A tyrosine on one of the target's helices offers a binder an aromatic face to lean on and a hydroxyl to hydrogen-bond with. Around it lie more aromatic rings, a methionine and several arginines. The target is a DUF1801 domain-containing protein from a Chloroflexota bacterium, possibly a single domain of it, and the binder is a nanobody. None of these binders has been made or tested; structures and binding effects alike are predictions.

Target sequence: MADFAAVHERLRAILVPYFGSLSVTKDGPNGVAVEYPGLEGKPWGFVAATRLGKSYVSYYLMSVYAMPDLLDSISPELRRRMQGKSCFNFTKVDESLMAELEALTAAGMARRDEMLALARAAEARRR

Starting nanobody: EVQLVESGGGVVQPGGSLRLSCVASRIAIEDLVVAWYRQTPGNQRDWLATIFGDGLALYADSVKGRFTVSRDNAKNTVYLQMNSLRPEDTALYYCRDYLGRYWGQGTLVTVSS

Predicted complex (target, then binder):
């Protein structure tokens, strides 16, 4: 059954291990969002999110936008799910792709200091 | 190289509407996370809205319900639709990628009777 609610729950499960170390700013049936503590509501505080959409369910991971070398090791199949440079779209649960996405998420989370440095630099360049 | 160029600013009465454009060159707009900001003299820069490569939009509380960001990939353009404008919306409006790598020079919006 291609059930977008089930896809969303599977994507949400990728973020649950980080709920203790990140601020959960949205957690509902249509979306989850996590942000760096102390940076909630700031544009560069955004870390990851899920979104139940009309045509697909989306997973946003800002670490791959900021540090695109994270994408060097992902499969062509996972790359084909990308829309733009920060979002992966799914219409079904593919456990092989979910495992890749979990590993990618963990790799991005492990580079938190680099992410925060990039965010501080972006704030300094606000004009 | 890569450029973002804003347009659509002008003078408008309170309660009026304007649509701003942010046109990208030498990069596909879908590959950017684009944010709109505004600046008034003597004040901090205000983040207004962000649009992601798939079309997801986030808004600052101050503009929710009045401003809408959208994207047209065929025109390589991000739009900011501003409705119910107020005198405090008077500012220089500019678009920028999320990481601050590219930004425009801005377009002036004046809301006055």
């Amino acid at each position: 059954m291609a059930d977008f609610a089930a896809v969303h729950e599977r994507l949400r499960a990728i973020l649950v291990p980080y709920f203790g170390s990140l601020s959960v700013t949205k957690d509902g049936p249509n979306g989850v969002a996590v942000e760096y503590p102390g940076l909630e509501g700031k544009p560069w505080g955004f870390v990851a999110a899920t979104r139940l959409g009309k045509s697909y369910v989306s997973y946003y991971l800002m670490s791959v936008y900021a540090m695109p070398d994270l994408l060097d090791s992902i499969s062509p199949e996972l790359r084909r799910r990308m829309q733009g440079k920060s979002c992966f779209n799914f219409t079904k649960v593919d456990e092989s792709l979910m495992a890749e996405l979990e590993a990618l998420t963990a790799a991005g989370m492990a580079r938190r200091d680099e992410m925060l440095a990039l965010a501080r630099a972006a704030e300094a360049r606000r004009r | 190289e890569v450029q973002l160029v804003e347009s659509g600013g002008g003078v408008v009465q309170p309660g009026g509407s304007l649509r701003l454009s942010c046109v990208a060159s030498r990069i596909a707009i879908e590959d950017l996370v684009v944010a709109w900001y505004r600046q008034t003299p003597g004040n901090q820069r205000d983040w207004l809205a962000t649009i992601f490569g798939d079309g997801l939009a986030l808004y600052a509380d101050s503009v929710k319900g009045r401003f809408t960001v959208s994207r047209d990939n065929a025109k390589n353009t991000v739009y900011l639709q501003m409705n119910s404008l107020r005198p405090e919306d008077t500012a220089l409006y500019y678009c920028r990628d999320y990481l601050g790598r590219y930004w425009g020079q801005g377009t002036l919006v004046t809301v006055s009777s």

Numbering runs sequentially along each chain and follows no antibody scheme. That tyrosine is the target's Tyr65, approached by the binder's CDR1 and CDR3. CDR2 faces the strands bearing target Arg51 and Tyr60, while the framework meets target Arg125, Arg126 and Arg127. Each trial mutates the parent sequence, meaning the best binder so far, and is judged against it.

Trial 1 is L32I+L56W. Binder Leu32, in CDR1, only grazes target Tyr65, while Leu56, in CDR2, rests on target Arg51 and Tyr60. Incorporating the pair is predicted to boost affinity, and it joins the parent sequence. Ile32 remains marginal, but Trp56 keeps the leucine's partners and adds target Phe46 and Ala49. The broad indole probably covers this patch more fully, although the two mutations are not tested separately.

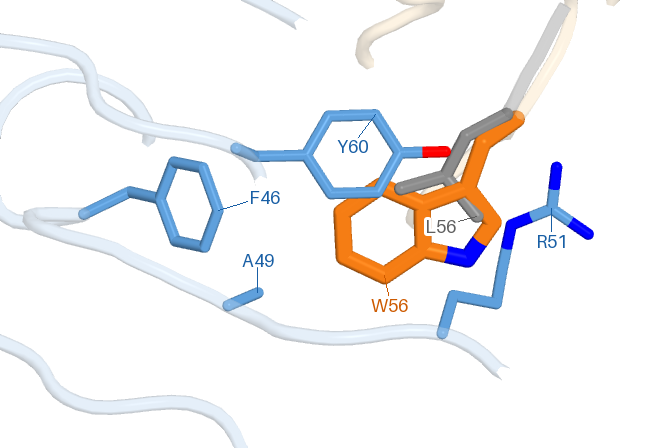
L56W beside target Phe46, Ala49, Arg51 and Tyr60, with the old side chain gray, the new one orange and target residues blue. In every panel, a dashed line is a polar contact in that particular model; the text counts only contacts that most of the models share.

Trial 2 is W56D+Y98V+G100Y. Besides Trp56, it alters CDR3, where binder Tyr98 lies against target Pro43, Trp44, Met62 and Tyr65 and hydrogen-bonds to the backbone of target Pro43, Trp44 and Phe46. The backbone of binder Gly100 bonds to target Arg125. The predicted verdict on binding: greatly worsened. No reliable pose emerges, so there are no contacts to interpret, but shrinking two aromatic side chains plausibly removes much buried surface.

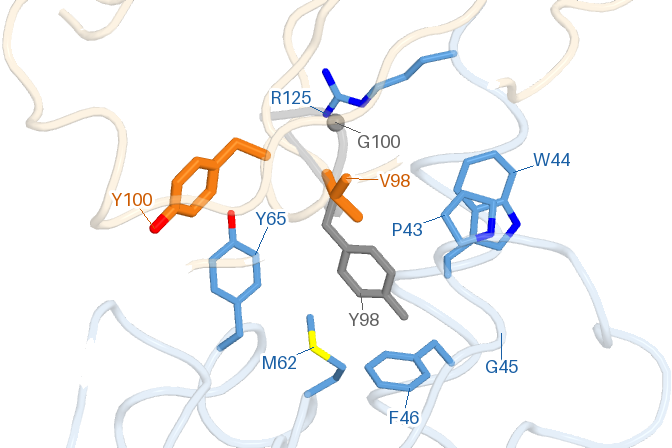
Y98V+G100Y laid onto the earlier pose, near target Pro43, Trp44, Tyr65 and Arg125.

Trial 3 is V33F+D54E+D97N. Binder Val33 touches target Met62 and Tyr65, and Asp97 skims Tyr65. Binder Asp54, in CDR2, forms a salt bridge with target Arg51, hydrogen-bonds to Tyr60 and nestles against Gln83 and Cys87. Introduce these mutations and what you get is a steep decline in predicted binding. Phe33 adds target Ser86 and Asn97 bonds to Tyr65, but Glu54 loses the salt bridge, bonding instead to target Tyr56 and, through its backbone, to Arg51. The right charge may be insufficient when the side chain is too long.

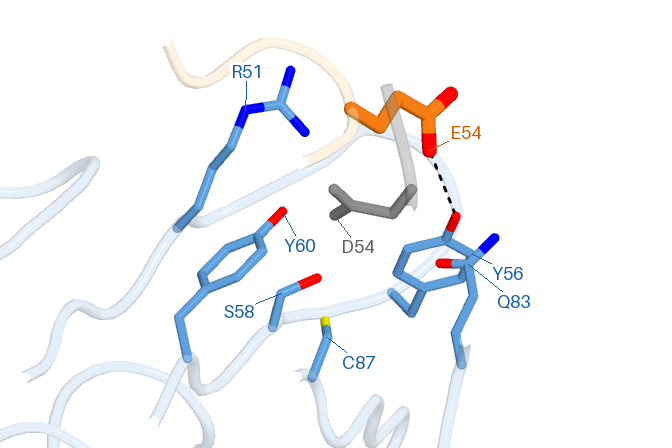
D54E among target Arg51, Tyr56, Tyr60, Gln83 and Cys87.

Trial 4 is V33I+F52L. Binder Val33 leans on target Met62 and Tyr65, and Phe52, in CDR2, sits among target Phe46, Tyr60 and Met62. The variant is expected to keep roughly the affinity of the parent sequence, and is not adopted. Ile33 preserves the valine's contacts, whereas Leu52 retains only Tyr60. Either that loss costs little or the larger Ile33 offsets it.

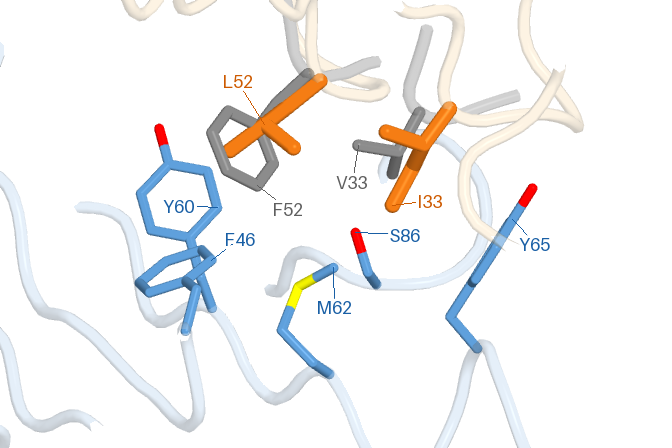
V33I+F52L with target Phe46, Tyr60, Met62 and Tyr65.

Trial 5 is W56P+Y98F, replacing the binder's indole over target Phe46 and Tyr60 and its phenol beside target Pro43 and Trp44. Applied to the parent sequence, the pair strongly disfavors modeled binding. The complex cannot be placed with confidence. Proline offers little surface and may distort CDR2, while phenylalanine lacks a hydroxyl, and their effects cannot be separated.

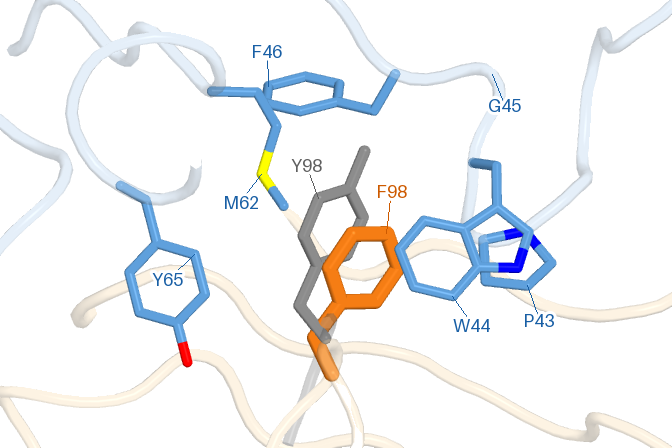
Y98F near target Pro43, Trp44, Phe46, Met62 and Tyr65.

Trial 6 is I32L+W56L+R101K. It restores the starting leucines, one at the edge of target Tyr65 and one at the Phe46 patch, and replaces CDR3's Arg101, which hydrogen-bonds to Tyr65. If these mutations were made, predicted binding would be compromised. Leu56 reaches only target Tyr60, and Lys101 lies against target Arg125 instead of Tyr65. The result mirrors trial 1 and supports a large ring at binder position 56.

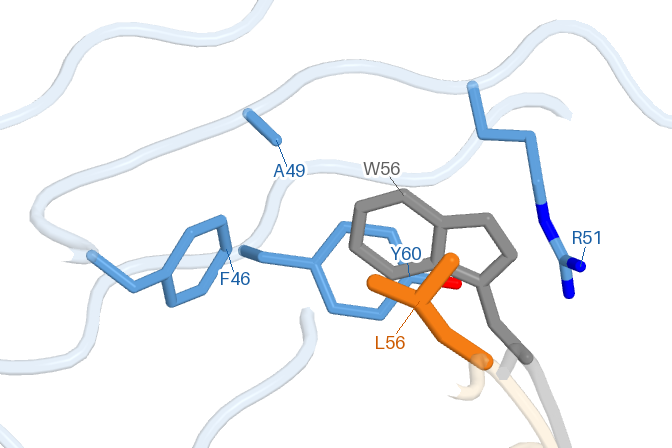
W56L against target Phe46, Ala49, Arg51 and Tyr60.

Trial 7 is D31I+V33P+Y98F. In the binder, Asp31 rests against target Lys85, Val33 bonds through its backbone to target Tyr65, and Tyr98 bonds to the backbone around target Trp44. Incorporating all three is predicted to reduce affinity sharply. Ile31 makes only glancing contact, Pro33 loses both its hydrogen bond and target Met62, and Phe98 loses its hydrogen bonds and Trp44. Proline has no amide hydrogen to donate, which may explain part of the damage.

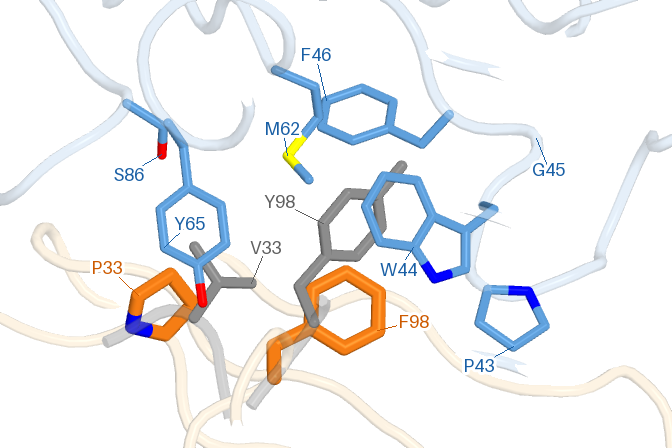
V33P and Y98F with target Pro43, Trp44, Met62 and Tyr65.

Trial 8 is R101G alone, removing the binder side chain that hydrogen-bonds to target Tyr65. The computed verdict on binding: worsened. Gly101 merely brushes target Arg125, and binder Val33 and Arg45 lose their packing with target Met62 and Arg126, respectively. A long side chain here probably supplies contact and steadies CDR3, which glycine would leave more flexible.

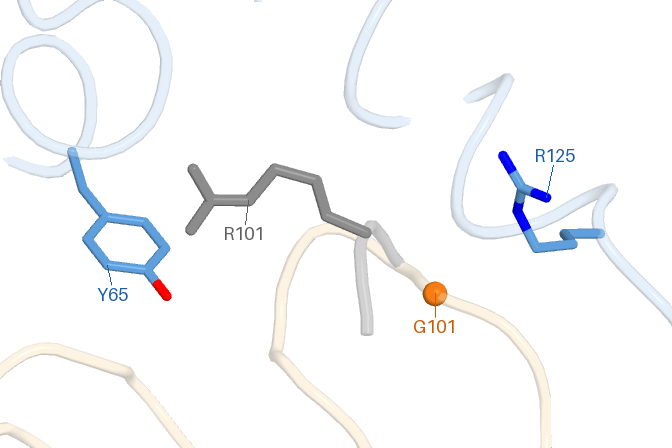
R101G near target Tyr65 and Arg125.

Trial 9 is E30G+Y98E+R101K. Binder Glu30 hardly reaches target Gly84, Tyr98 spans target Pro43 to Tyr65, and Arg101 bonds to Tyr65. Introduce this set and predicted binding declines. Gly30 stays peripheral, Lys101 again meets target Arg125, and Glu98 keeps only target Trp44. A carboxylate is costly to strip of water and probably suits this largely nonpolar hollow poorly.

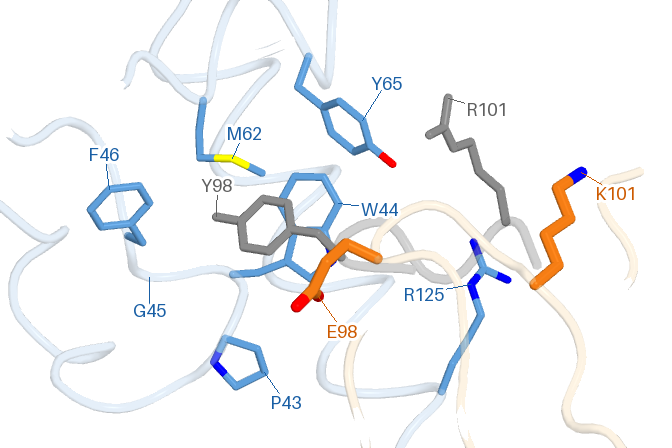
Y98E+R101K with target Pro43, Trp44, Tyr65 and Arg125.

Trial 10 is E30T+D54F+D97F. Binder Glu30 and Asp97 lie at the fringes of target Gly84 and Tyr65, while Asp54 pairs with target Arg51. The variant is predicted to lose much of its affinity. The pose shifts, and neither Thr30 nor Phe97 holds a steady contact. Phe54 finds target Phe46 and Tyr60 but cannot form the salt bridge, and binder Trp56 leaves Tyr60. Added nonpolar surface seems a poor substitute for the charge pair.

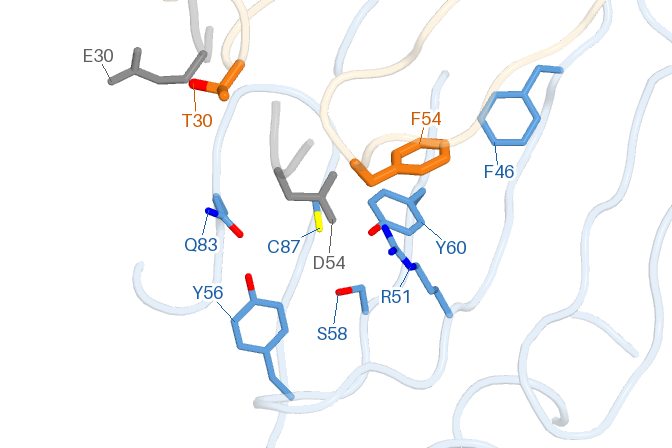
D54F, shown with E30T, near target Phe46, Arg51 and Tyr60.

Trial 11 is D54R+R96Y+D97A. Binder Asp54 pairs with target Arg51, Arg96 bonds to the backbone of target Ala122, and Asp97 skirts target Tyr65. Applied to the parent sequence, the combination heavily disfavors predicted binding. No dependable pose is found. An arginine facing Arg51 would turn attraction into repulsion, though every mutation of binder Asp54 so far has also come with one of Asp97.

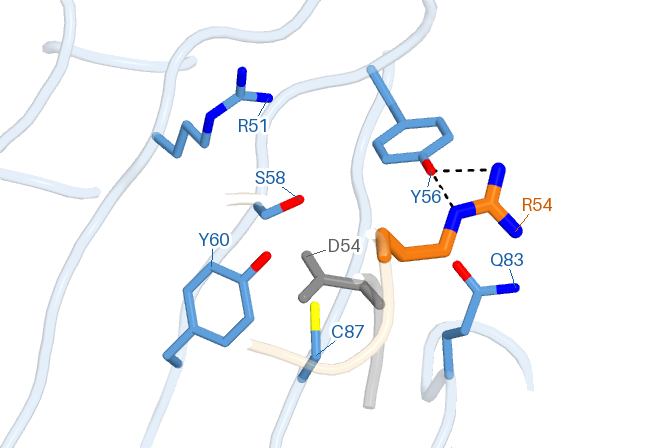
D54R near target Arg51, Tyr56, Tyr60 and Cys87.

Trial 12 is F52Y+W56N+Y98F, altering the binder's rings beside target Met62, Ala49 and Pro43, respectively. If these mutations were made, modeled binding would suffer. Tyr52 loses Met62. Asn56 hydrogen-bonds to target Arg51 and Tyr60 but gives up Phe46 and Ala49, while Phe98 stays well packed without its hydrogen bonds. The new polar bonds at position 56 may not repay the loss of the indole.

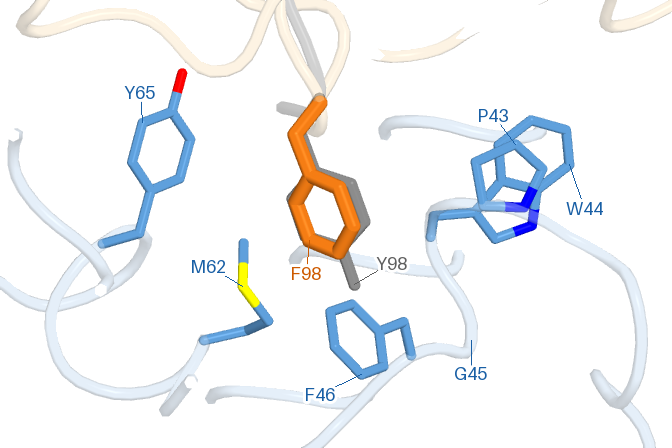
Y98F among target Pro43, Trp44, Phe46, Met62 and Tyr65.

Trial 13 is D31L+F52W+L99W. Binder Asp31 touches target Lys85, Phe52 lies among Phe46, Tyr60 and Met62, and Leu99, in CDR3, rests on target Tyr65 and Ala66. Incorporating them is expected to reduce affinity greatly. Leu31 slips to the margin, and Trp52 keeps the same partners. Trp99 extends to target Met62, Met115, Leu118, Ala119 and Ala122, yet binder Arg96 now sits near the like-charged target Arg125. The many new contacts do not explain the result; crowding or the loss of Asp31's charge might.

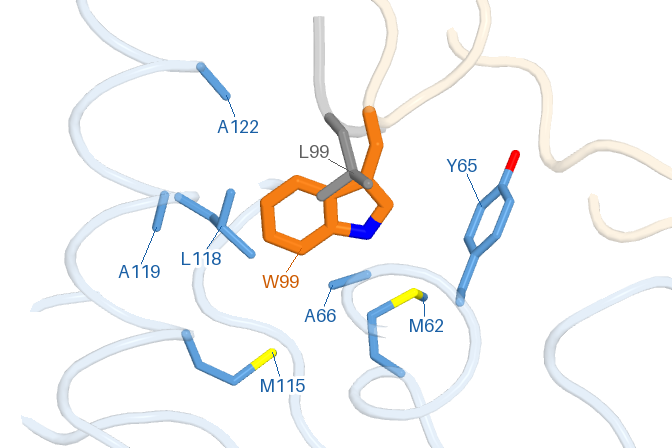
L99W among target Tyr65, Ala66, Met115, Leu118 and Ala122.

Trial 14 is G100Q+R101N. The backbone of binder Gly100 bonds to target Arg125, and Arg101 to target Tyr65. The predicted verdict on binding: worsened. Gln100 has no lasting contact, Asn101 takes over the backbone bond to Arg125, and binder Val33 and Phe52 both lose target Met62. CDR3 appears to rearrange, perhaps because its turn relies on glycine or because asparagine is too short.

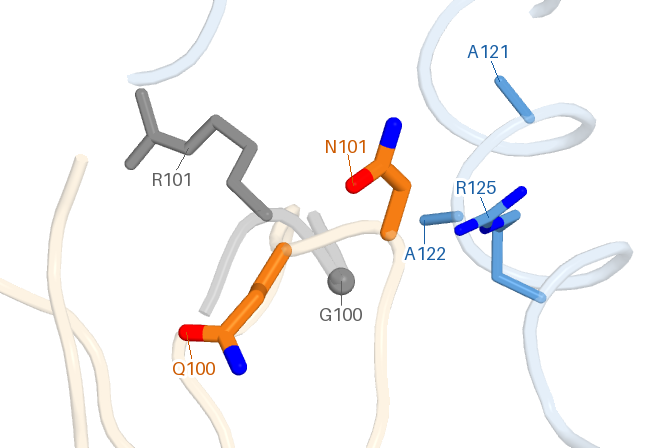
G100Q+R101N, with the old binder laid onto the new pose, near target Ala121, Ala122 and Arg125.

Trial 15 is V33I+L99F+R101K. All three old binder residues touch target Tyr65, with Val33 also reaching Met62 and Leu99 reaching Ala66. Introduce them and what you get is an improvement in predicted binding, so all three enter the parent sequence. Ile33 keeps the valine's contacts, Phe99 adds target Trp44 and Leu118, and Lys101 lies along target Arg125. Binder Tyr37 and Gln44 gain contact with target Arg126, while Tyr98 loses Tyr65 and its bond to Phe46. Phe99 is the likeliest contributor, perhaps filling the space between helices without tryptophan's bulk, but no variant isolates it.

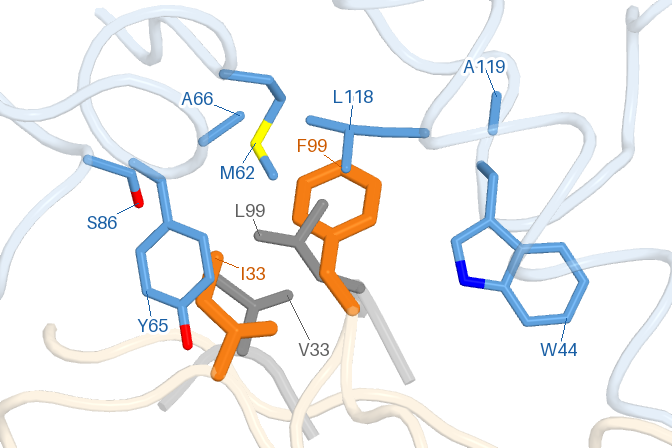
L99F and V33I with target Trp44, Met62, Tyr65, Ala66 and Leu118.

Trial 16 is G53S+R96N. Binder Gly53 just brushes target Gln83 and Gly84, and Arg96 now lies near the like-charged target Arg125. The variant is predicted to retain about the same affinity, and the parent sequence stands. Ser53 stays at the rim, Asn96 has no steady partner, and binder Asp54 loses target Cys87. Any repulsion from Arg96 is apparently minor, or its relief is offset.

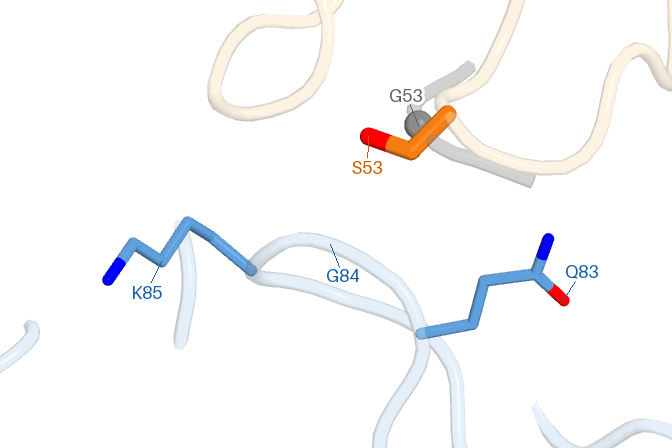
G53S beside target Gln83, Gly84 and Lys85.

Trial 17 is E30T, at a CDR1 position that only skims target Gly84. Applied to the parent sequence, it is essentially neutral for predicted binding and is not kept. Thr30 is just as peripheral, suggesting that the glutamate's charge contributes little.

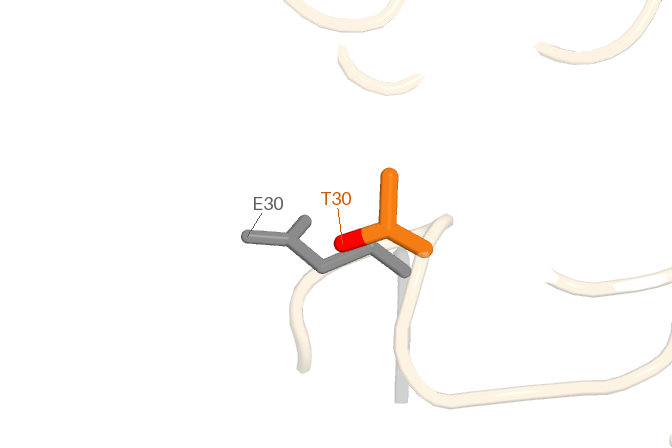
E30T, with no target residue close enough to be drawn.

Trial 18 is G53S alone, at the edge of target Gln83 and Gly84. If it were made, computed binding would be practically untouched, so the parent sequence keeps its glycine. Ser53 also grazes target Lys85, and binder Asp54 again loses Cys87. Serine seems to be tolerated without being useful, and comparison with trial 16 implies that R96N also does little.

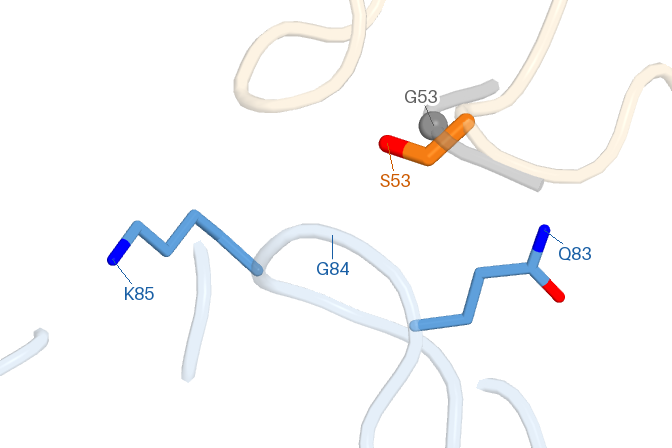
G53S next to target Gln83, Gly84 and Lys85.

Trial 19 is Y98L. In the current parent sequence, binder Tyr98 lies against target Pro43, Trp44 and Met62 and hydrogen-bonds to Pro43 and Trp44. Incorporating Y98L is predicted to boost affinity, and it is carried forward. Leu98 touches only Pro43 and Trp44, but binder Trp47 gains Trp44 and Asp97 settles against target Tyr65. Binder Arg96 moves away from target Arg125, although Phe99 loses its backbone bond there. With Phe99 next door, a compact nonpolar side chain may let the neighbors seat better. The tyrosine's hydrogen bonds are evidently dispensable here, and earlier variants at this position all carried other mutations.

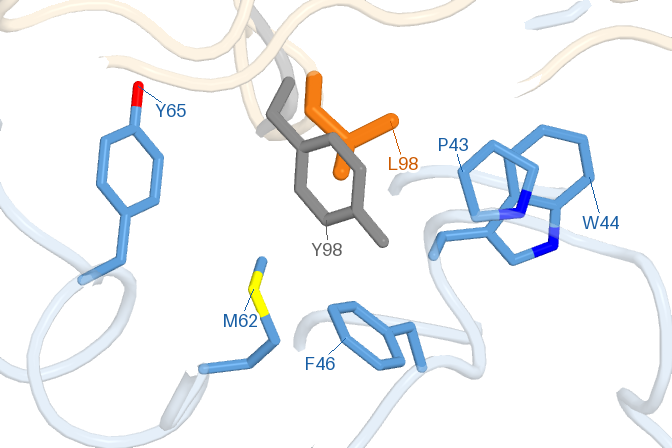
Y98L with target Pro43, Trp44, Phe46, Met62 and Tyr65.

The best design overall carries L32I+V33I+L56W+Y98L+L99F+R101K. It is predicted to bind far better than the starting nanobody, through a confidently modeled interface.

Final sequence: EVQLVESGGGVVQPGGSLRLSCVASRIAIEDIIVAWYRQTPGNQRDWLATIFGDGWALYADSVKGRFTVSRDNAKNTVYLQMNSLRPEDTALYYCRDLFGKYWGQGTLVTVSS

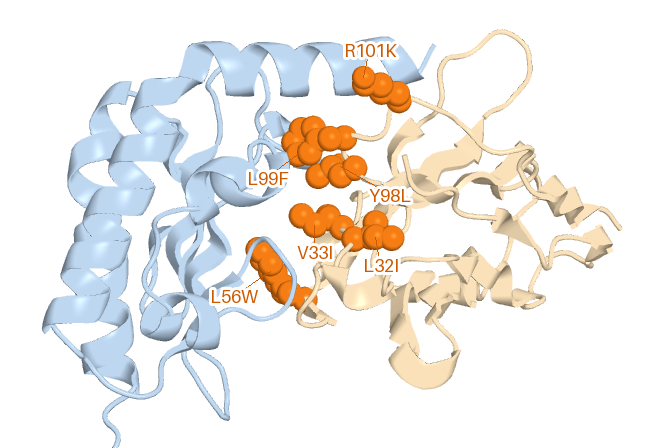
The final complex, with the target pale blue, the binder pale orange and the side chains that differ from the start as orange spheres.

Against this target, the predictions favor well-fitted nonpolar side chains alongside a precise charge pair. In CDR2, they favor tryptophan at binder position 56, over target Phe46, Arg51 and Tyr60, and aspartate at 54 to pair with Arg51. Position 52 takes phenylalanine, with leucine apparently tolerated. Around target Pro43, Trp44 and Tyr65, they favor leucine at binder 98, phenylalanine at 99, and valine or isoleucine at 33 with its backbone hydrogen bond intact. Position 101 suits a long arginine or lysine, and the framework's Tyr37, Gln44, Arg45 and Trp103 cover target Arg125 to Arg127. Binder positions 30, 53 and 96 show some latitude.

The predictions plainly disfavor glycine at binder position 101. On the weaker evidence of combined mutations, they also argue against replacing Asp31, Asp54 or Gly100, and against proline at 33 or 56, a smaller side chain at 56, a carboxylate at 98 and tryptophan at 99. Fit appears to matter more than sheer size or extent of contact.